Mutating a nanobody against a Pedobacter YsiA-like domain

The starting design is a nanobody modelled against a helical face of a transcription regulator YsiA C-terminal domain-containing protein from an unclassified Pedobacter. All structures and outcomes here are computed, not measured.

Target: MEGYVNGILNKTAFHKMMHRELSLTQRPEMYDKIKDAMSQNMQLIDRIITDGIEDGTFNKVDVRMVIATIMGTITNIVISPHKVISCSNFDLNNPKDKKIIKDRVVSHLQDLTTVYLTTKR

Starting nanobody: EVQLQASGGGLVQPGGSLRLSCAASGIDLRYYTMSWYRQAPGKQREVVATITREGSTNYQDSVEGRFTISRDMAKNTVYLQMNSLKPEDTAVYFCNAENIYFPDLQYWGQGTQVTVSS

Computed backbone of the complex, before any changes:
Amino acid sequence: MEGYVNGILNKTAFHKMMHRELSLTQRPEMYDKIKDAMSQNMQLIDRIITDGIEDGTFNKVDVRMVIATIMGTITNIVISPHKVISCSNFDLNNPKDKKIIKDRVVSHLQDLTTVYLTTKR
Amino acid sequence: EVQLQASGGGLVQPGGSLRLSCAASGIDLRYYTMSWYRQAPGKQREVVATITREGSTNYQDSVEGRFTISRDMAKNTVYLQMNSLKPEDTAVYFCNAENIYFPDLQYWGQGTQVTVSS
């Protein structure tokens, strides 16, 4: 269980997805390359969850819906960060502000996904 | 680098059979919806057969019962078995890979010519 949690819920994987989504809005000429890189991150997460379900480590869940939830959350927050930030001077072009929202989103998705995959109900 | 290599076309008599292959590199077929398209001279490219990640298949009405799409995940290859070929099936056949997360991320093979004639 810890190996799967560290593998799938590692902050690096979620950080890469967040970084690539931000790049889509800033560099539309690189669209296909960025989407391919995002797809590879999603494939990795999909495979880890699927393997964990097959070996009994994770609850049986709708894996495509989990992936859609992760991507939907990242996309929505990148487009409209003020949905979760009250501060009116928040600026995604500021590296400190960008890191704050990235860390908050990644931590939330890691926690949410871990509970969903590992806790019986 | 993603490449789809279509092969297996040729000249065949009506009623004959051919098997097309589409070997993929740079992608994992498990995460793509794979399709065969064809384009006859002077016509628009049209979808012939589709196989989803889950293995569900769909066929154009004119080929259902005669064509079968399949795949081999170990070889990362998609096939189109074409039986009872008719002159109307004469076209260039293309394989297509559509990403399951981003439908507008697609890859195309170069095509293989199928000619059905006496």

Numbering is sequential along each chain, without an antibody scheme. In the nanobody's CDR3 loop, Tyr101 and Phe102 lie against target Ser39 and Met42, flanked by Asn99, Asp104 and Leu105. CDR1 and CDR2 reach target Asp46 through Tyr31 and Arg53. Each mutant is made from and compared with the best design so far, called the reference.

Tyr101→Ile with Asp104→Tyr, both in CDR3, ranks far lower than the start. Tyr101 hydrogen-bonds to target Asp46, and Asp104 to target Tyr31. Isoleucine cannot make that side-chain bond, but the mutant has no reliable modelled position, and the two effects cannot be separated.

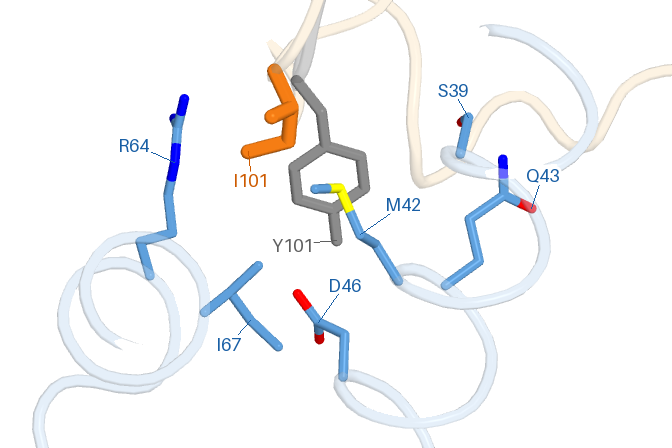
Tyr101→Ile overlaid on the reference pose near target Met42, Asp46 and Ile67, with the old side chain gray, the new one orange and target residues blue. The close-ups each come from a single predicted structure, whose polar contacts are dashed; the discussion ignores those that don't recur across predictions.

Tyr32→Glu in CDR1 leaves predicted affinity about the same. The tyrosine only grazes target Asp36 and Gln43, and glutamate makes no lasting contact, so little direct interaction changes. The reference keeps Tyr32.

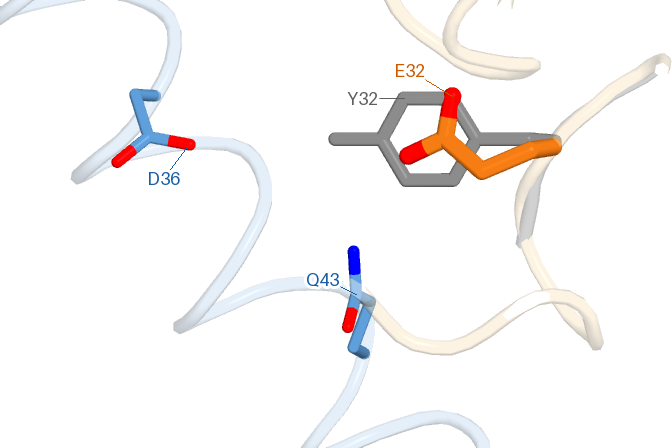
Tyr32→Glu beside target Asp36 and Gln43.

Leu105→Ile in CDR3 increases predicted affinity. Leucine rests against target Asp32, Lys35 and Asp36, whereas isoleucine keeps only Lys35. Nearby, Tyr101 trades packing against target Gln43 for Asp46 and Met71, and Phe102 leaves Lys35. Branching closer to the backbone may let the loop settle differently. This mutant becomes the reference.

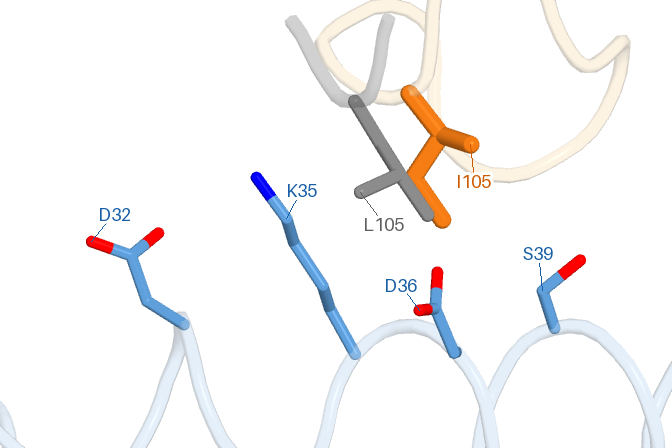
Leu105→Ile beside target Asp32, Lys35 and Asp36.

Ile100→Gly in CDR3 is expected to hurt greatly. Isoleucine leans on target Arg64 and hydrogen-bonds to it through the backbone. Glycine holds neither contact, which suggests that the side chain helps keep the backbone in place.

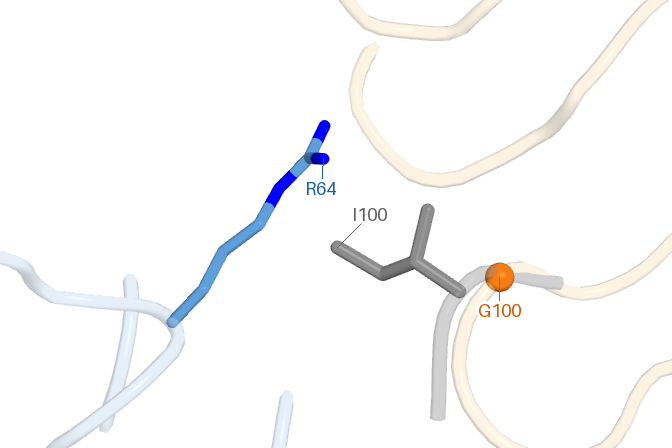
Ile100→Gly beside target Arg64.

Combining Tyr31→Arg in CDR1 with Phe102→Trp in CDR3 gives a much poorer predicted binder. In the reference, the nanobody's Tyr31 covers target Gln43 and Asp46, while Phe102 sits among target Met38, Met42 and Met71. Tryptophan may be too bulky, or arginine a poor substitute for a ring, but the modelled complex is too uncertain to tell.

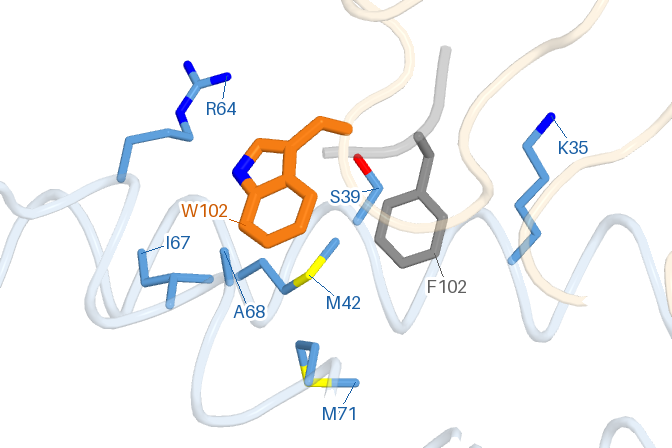
Phe102→Trp near target Met42, Ile67 and Met71.

Predicted affinity decreases sharply with Arg53→Tyr in CDR2 and Ile105→Lys in CDR3. The first mutation removes the charge behind a salt bridge to target Asp46, and the second puts a positive charge where isoleucine touches target Lys35. Either could be costly, although no dependable placement emerges to show the new contacts.

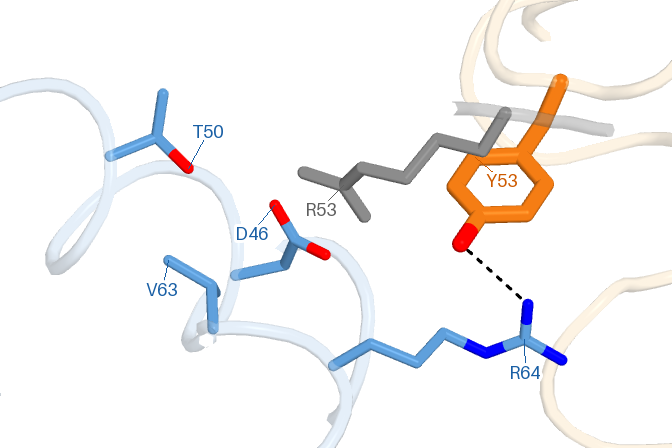
Arg53→Tyr near target Asp46, Thr50 and Arg64.

Tyr32→Arg in CDR1 is computed to be strongly unfavorable. Where tyrosine merely brushes target Gln43, arginine forms a salt bridge with target Asp36. However, Tyr101 loses its packing against target Asp46 and Met71, and Asp104 loses a salt bridge to target Lys35. The new ion pair may come at the expense of CDR3's fit.

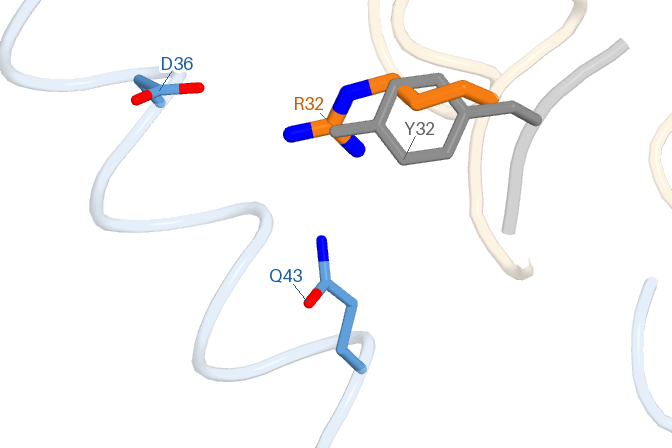
Tyr32→Arg beside target Asp36 and Gln43.

The CDR3 mutant Tyr101→Arg ranks far below the reference. Tyrosine lays its ring against target Met42, Ile67 and Met71 while hydrogen-bonding to Asp46. A flexible, charged side chain probably suits this largely nonpolar patch poorly, though the mutant cannot be placed with confidence.

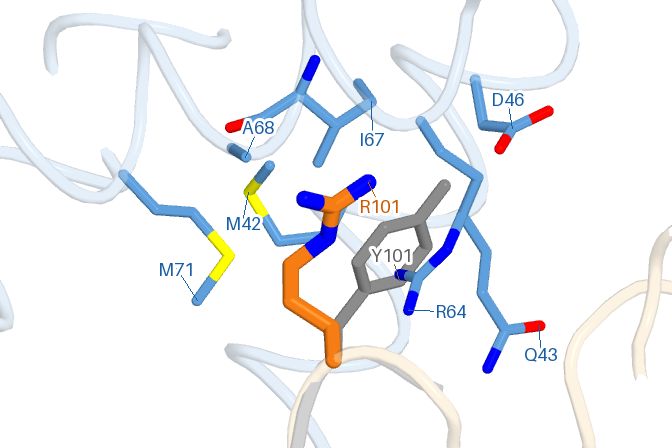
Tyr101→Arg overlaid on the reference pose near target Met42, Asp46, Ile67 and Met71.

With Tyr32→Val in CDR1, predicted affinity decreases steeply. The faint contact with target Gln43 disappears, and Tyr101 again stops packing against target Asp46 and Met71. Glutamate, tolerated here in the starting design, also lacks steady contacts, so the position's own contacts do not explain the result. An indirect effect on CDR3 is plausible.

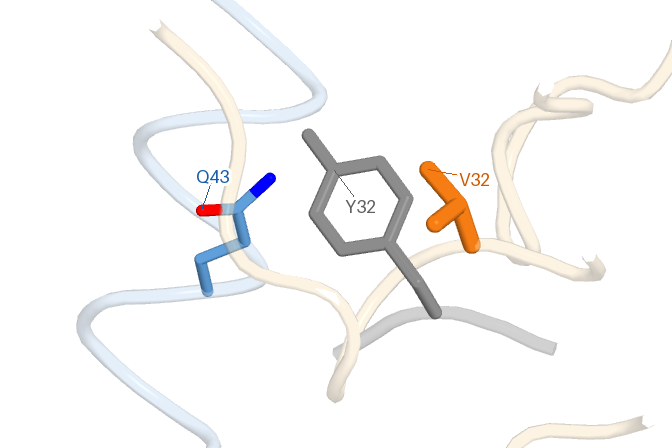
Tyr32→Val beside target Gln43.

Together, Arg30→Tyr in CDR1 and Asn99→Asp in CDR3 make a better predicted binder. Arg30 sits just within reach of target Arg47, whereas tyrosine lightly touches target Asp46 and Thr50. Asp99 keeps asparagine's hydrogen bond to target Ser39. Relief of repulsion between the arginines could help, as could a charged hydrogen-bond acceptor, but neither mutation is tested alone. Both pass into the new reference, alongside Ile105.

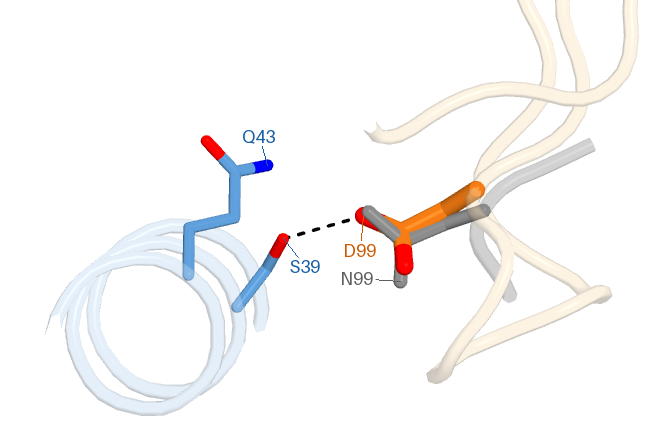
Asn99→Asp beside target Ser39 and Gln43.

Asp28→Gln in CDR1 with Phe102→Asp in CDR3 is expected to hurt badly. Position 28 has no stable target contact before or after. Asp102 gains a salt bridge to target Lys35 but gives up the ring's packing against Met38, Ser39, Met42 and Met71, and the nanobody's Ile100, Tyr101 and Asp104 also lose contacts. Lost nonpolar packing is the likelier cause, though the pairing leaves that unproven.

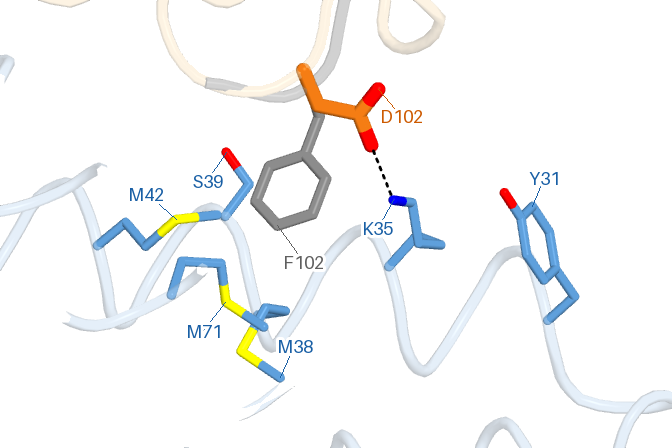
Phe102→Asp near target Lys35, Met38, Met42 and Met71.

Tyr101→Phe in CDR3 ranks much lower. The ring still meets target Met42, Asp46 and Ile67, but it exchanges Arg64 for Gln43 and, without a hydroxyl, loses the hydrogen bond to Asp46. Since that hydroxyl is the only chemical difference, an aromatic ring alone appears insufficient here.

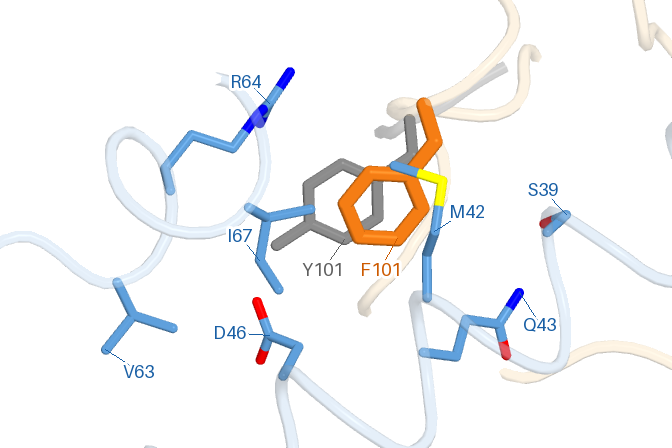
Tyr101→Phe near target Met42, Gln43, Asp46 and Ile67.

The pair Tyr31→Phe in CDR1 and Asp104→Phe in CDR3 is computed to be highly unfavorable. Phe31 retains the packing against target Gln43 and Asp46 and adds Arg47. Phe104 only skims target Tyr31, which aspartate both touches and hydrogen-bonds, and Tyr101 loses contact with target Arg64. The missing bond is a reasonable suspect, but the CDR1 mutation may contribute.

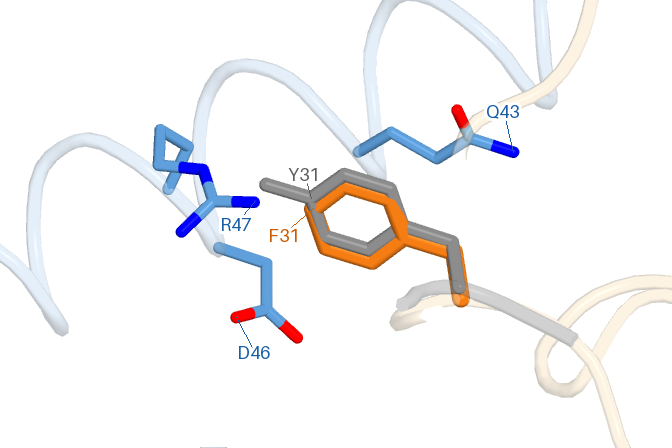
Nanobody Tyr31→Phe beside target Gln43, Asp46 and Arg47.

Arg53→Asp in CDR2 plus Ile100→Glu in CDR3 yields a far poorer predicted binder. An acid replaces the salt-bridge partner of target Asp46, and another replaces the nonpolar side chain against target Arg64. Repulsion from Asp46 would make chemical sense, but there is no trustworthy model of the new contacts.

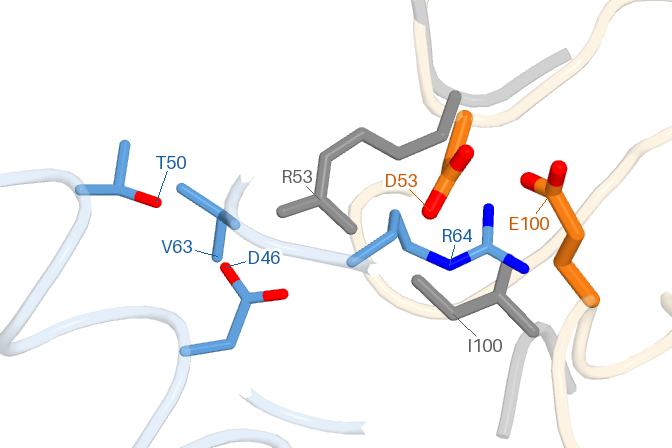
Arg53→Asp and Ile100→Glu overlaid on the reference pose near target Asp46 and Arg64.

Glu54→Gln in CDR2 with Ile100→Asp in CDR3 decreases predicted affinity. Glu54 forms a salt bridge with target Arg64, which glutamine loses. Asp100 makes its own bridge to Arg64 and keeps the backbone hydrogen bond, but lacks isoleucine's packing. Moving the charge between loops apparently does not replace having both an ion pair and a nonpolar contact.

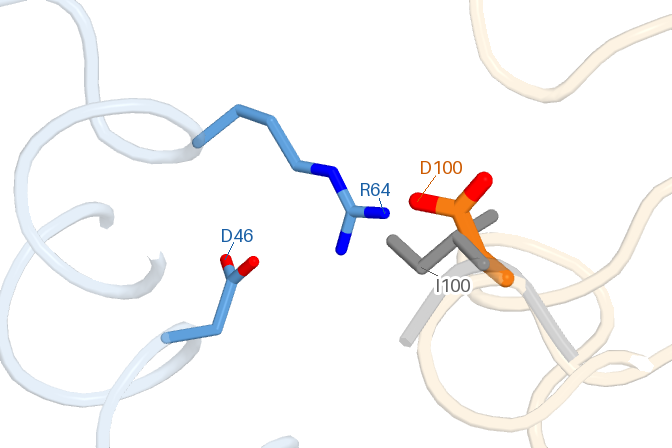
Ile100→Asp near target Asp46 and Arg64.

Asp99→Glu in CDR3 ranks about level with the reference. The longer acid keeps the hydrogen bond to target Ser39, packs against that residue and adds a bond to target Gln43, while Tyr101 loses its packing on target Arg64. These changes may offset each other, and Asp99 stays.

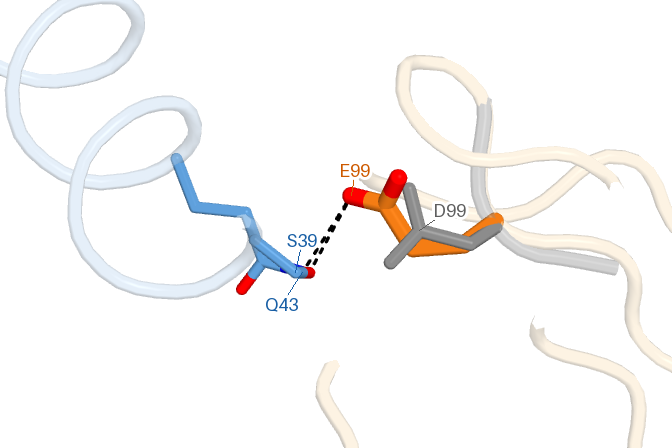
Asp99→Glu beside target Ser39 and Gln43.

The best design overall carries Arg30→Tyr, Asn99→Asp and Leu105→Ile. It ranks far higher than the start, and its interface is predicted with moderate confidence.

Final nanobody: EVQLQASGGGLVQPGGSLRLSCAASGIDLYYYTMSWYRQAPGKQREVVATITREGSTNYQDSVEGRFTISRDMAKNTVYLQMNSLKPEDTAVYFCNAEDIYFPDIQYWGQGTQVTVSS

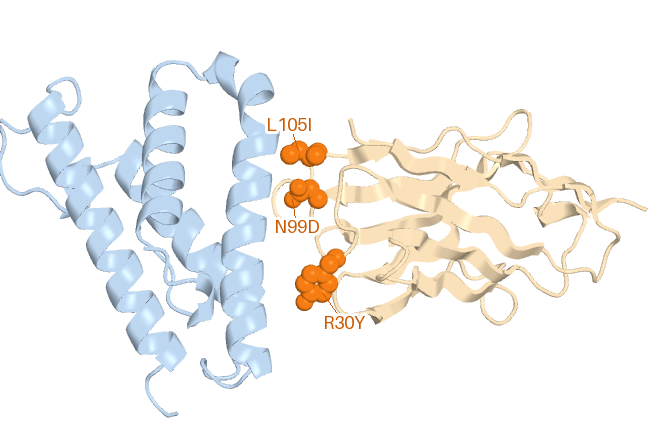
The final complex, with the target pale blue, the nanobody pale orange and the side chains that differ from the start as orange spheres.

Against this target, the predictions favor an interface centered on CDR3 aromatics: tyrosine at 101, with its hydroxyl reaching target Asp46, and phenylalanine at 102 against the target's methionines. Around them, they favor Arg53 opposite target Asp46, Glu54 and nonpolar Ile100 on target Arg64, and either acid at 99 for target Ser39. The best design also keeps its Tyr31 over target Gln43 and its Asp104 bonded to the target's Tyr31. At the edges, isoleucine is preferred to leucine at 105, and tyrosine replaces arginine at 30. The evidence for nanobody positions 30, 31, 53, 54, 102 and 104 comes only from paired mutations, so it is less certain.

The predictions disfavor glycine at 100, isoleucine, arginine or phenylalanine at 101, and arginine or valine at 32, even though Tyr32 hardly meets the target. They also disfavor new salt bridges that come at the cost of CDR3's packing.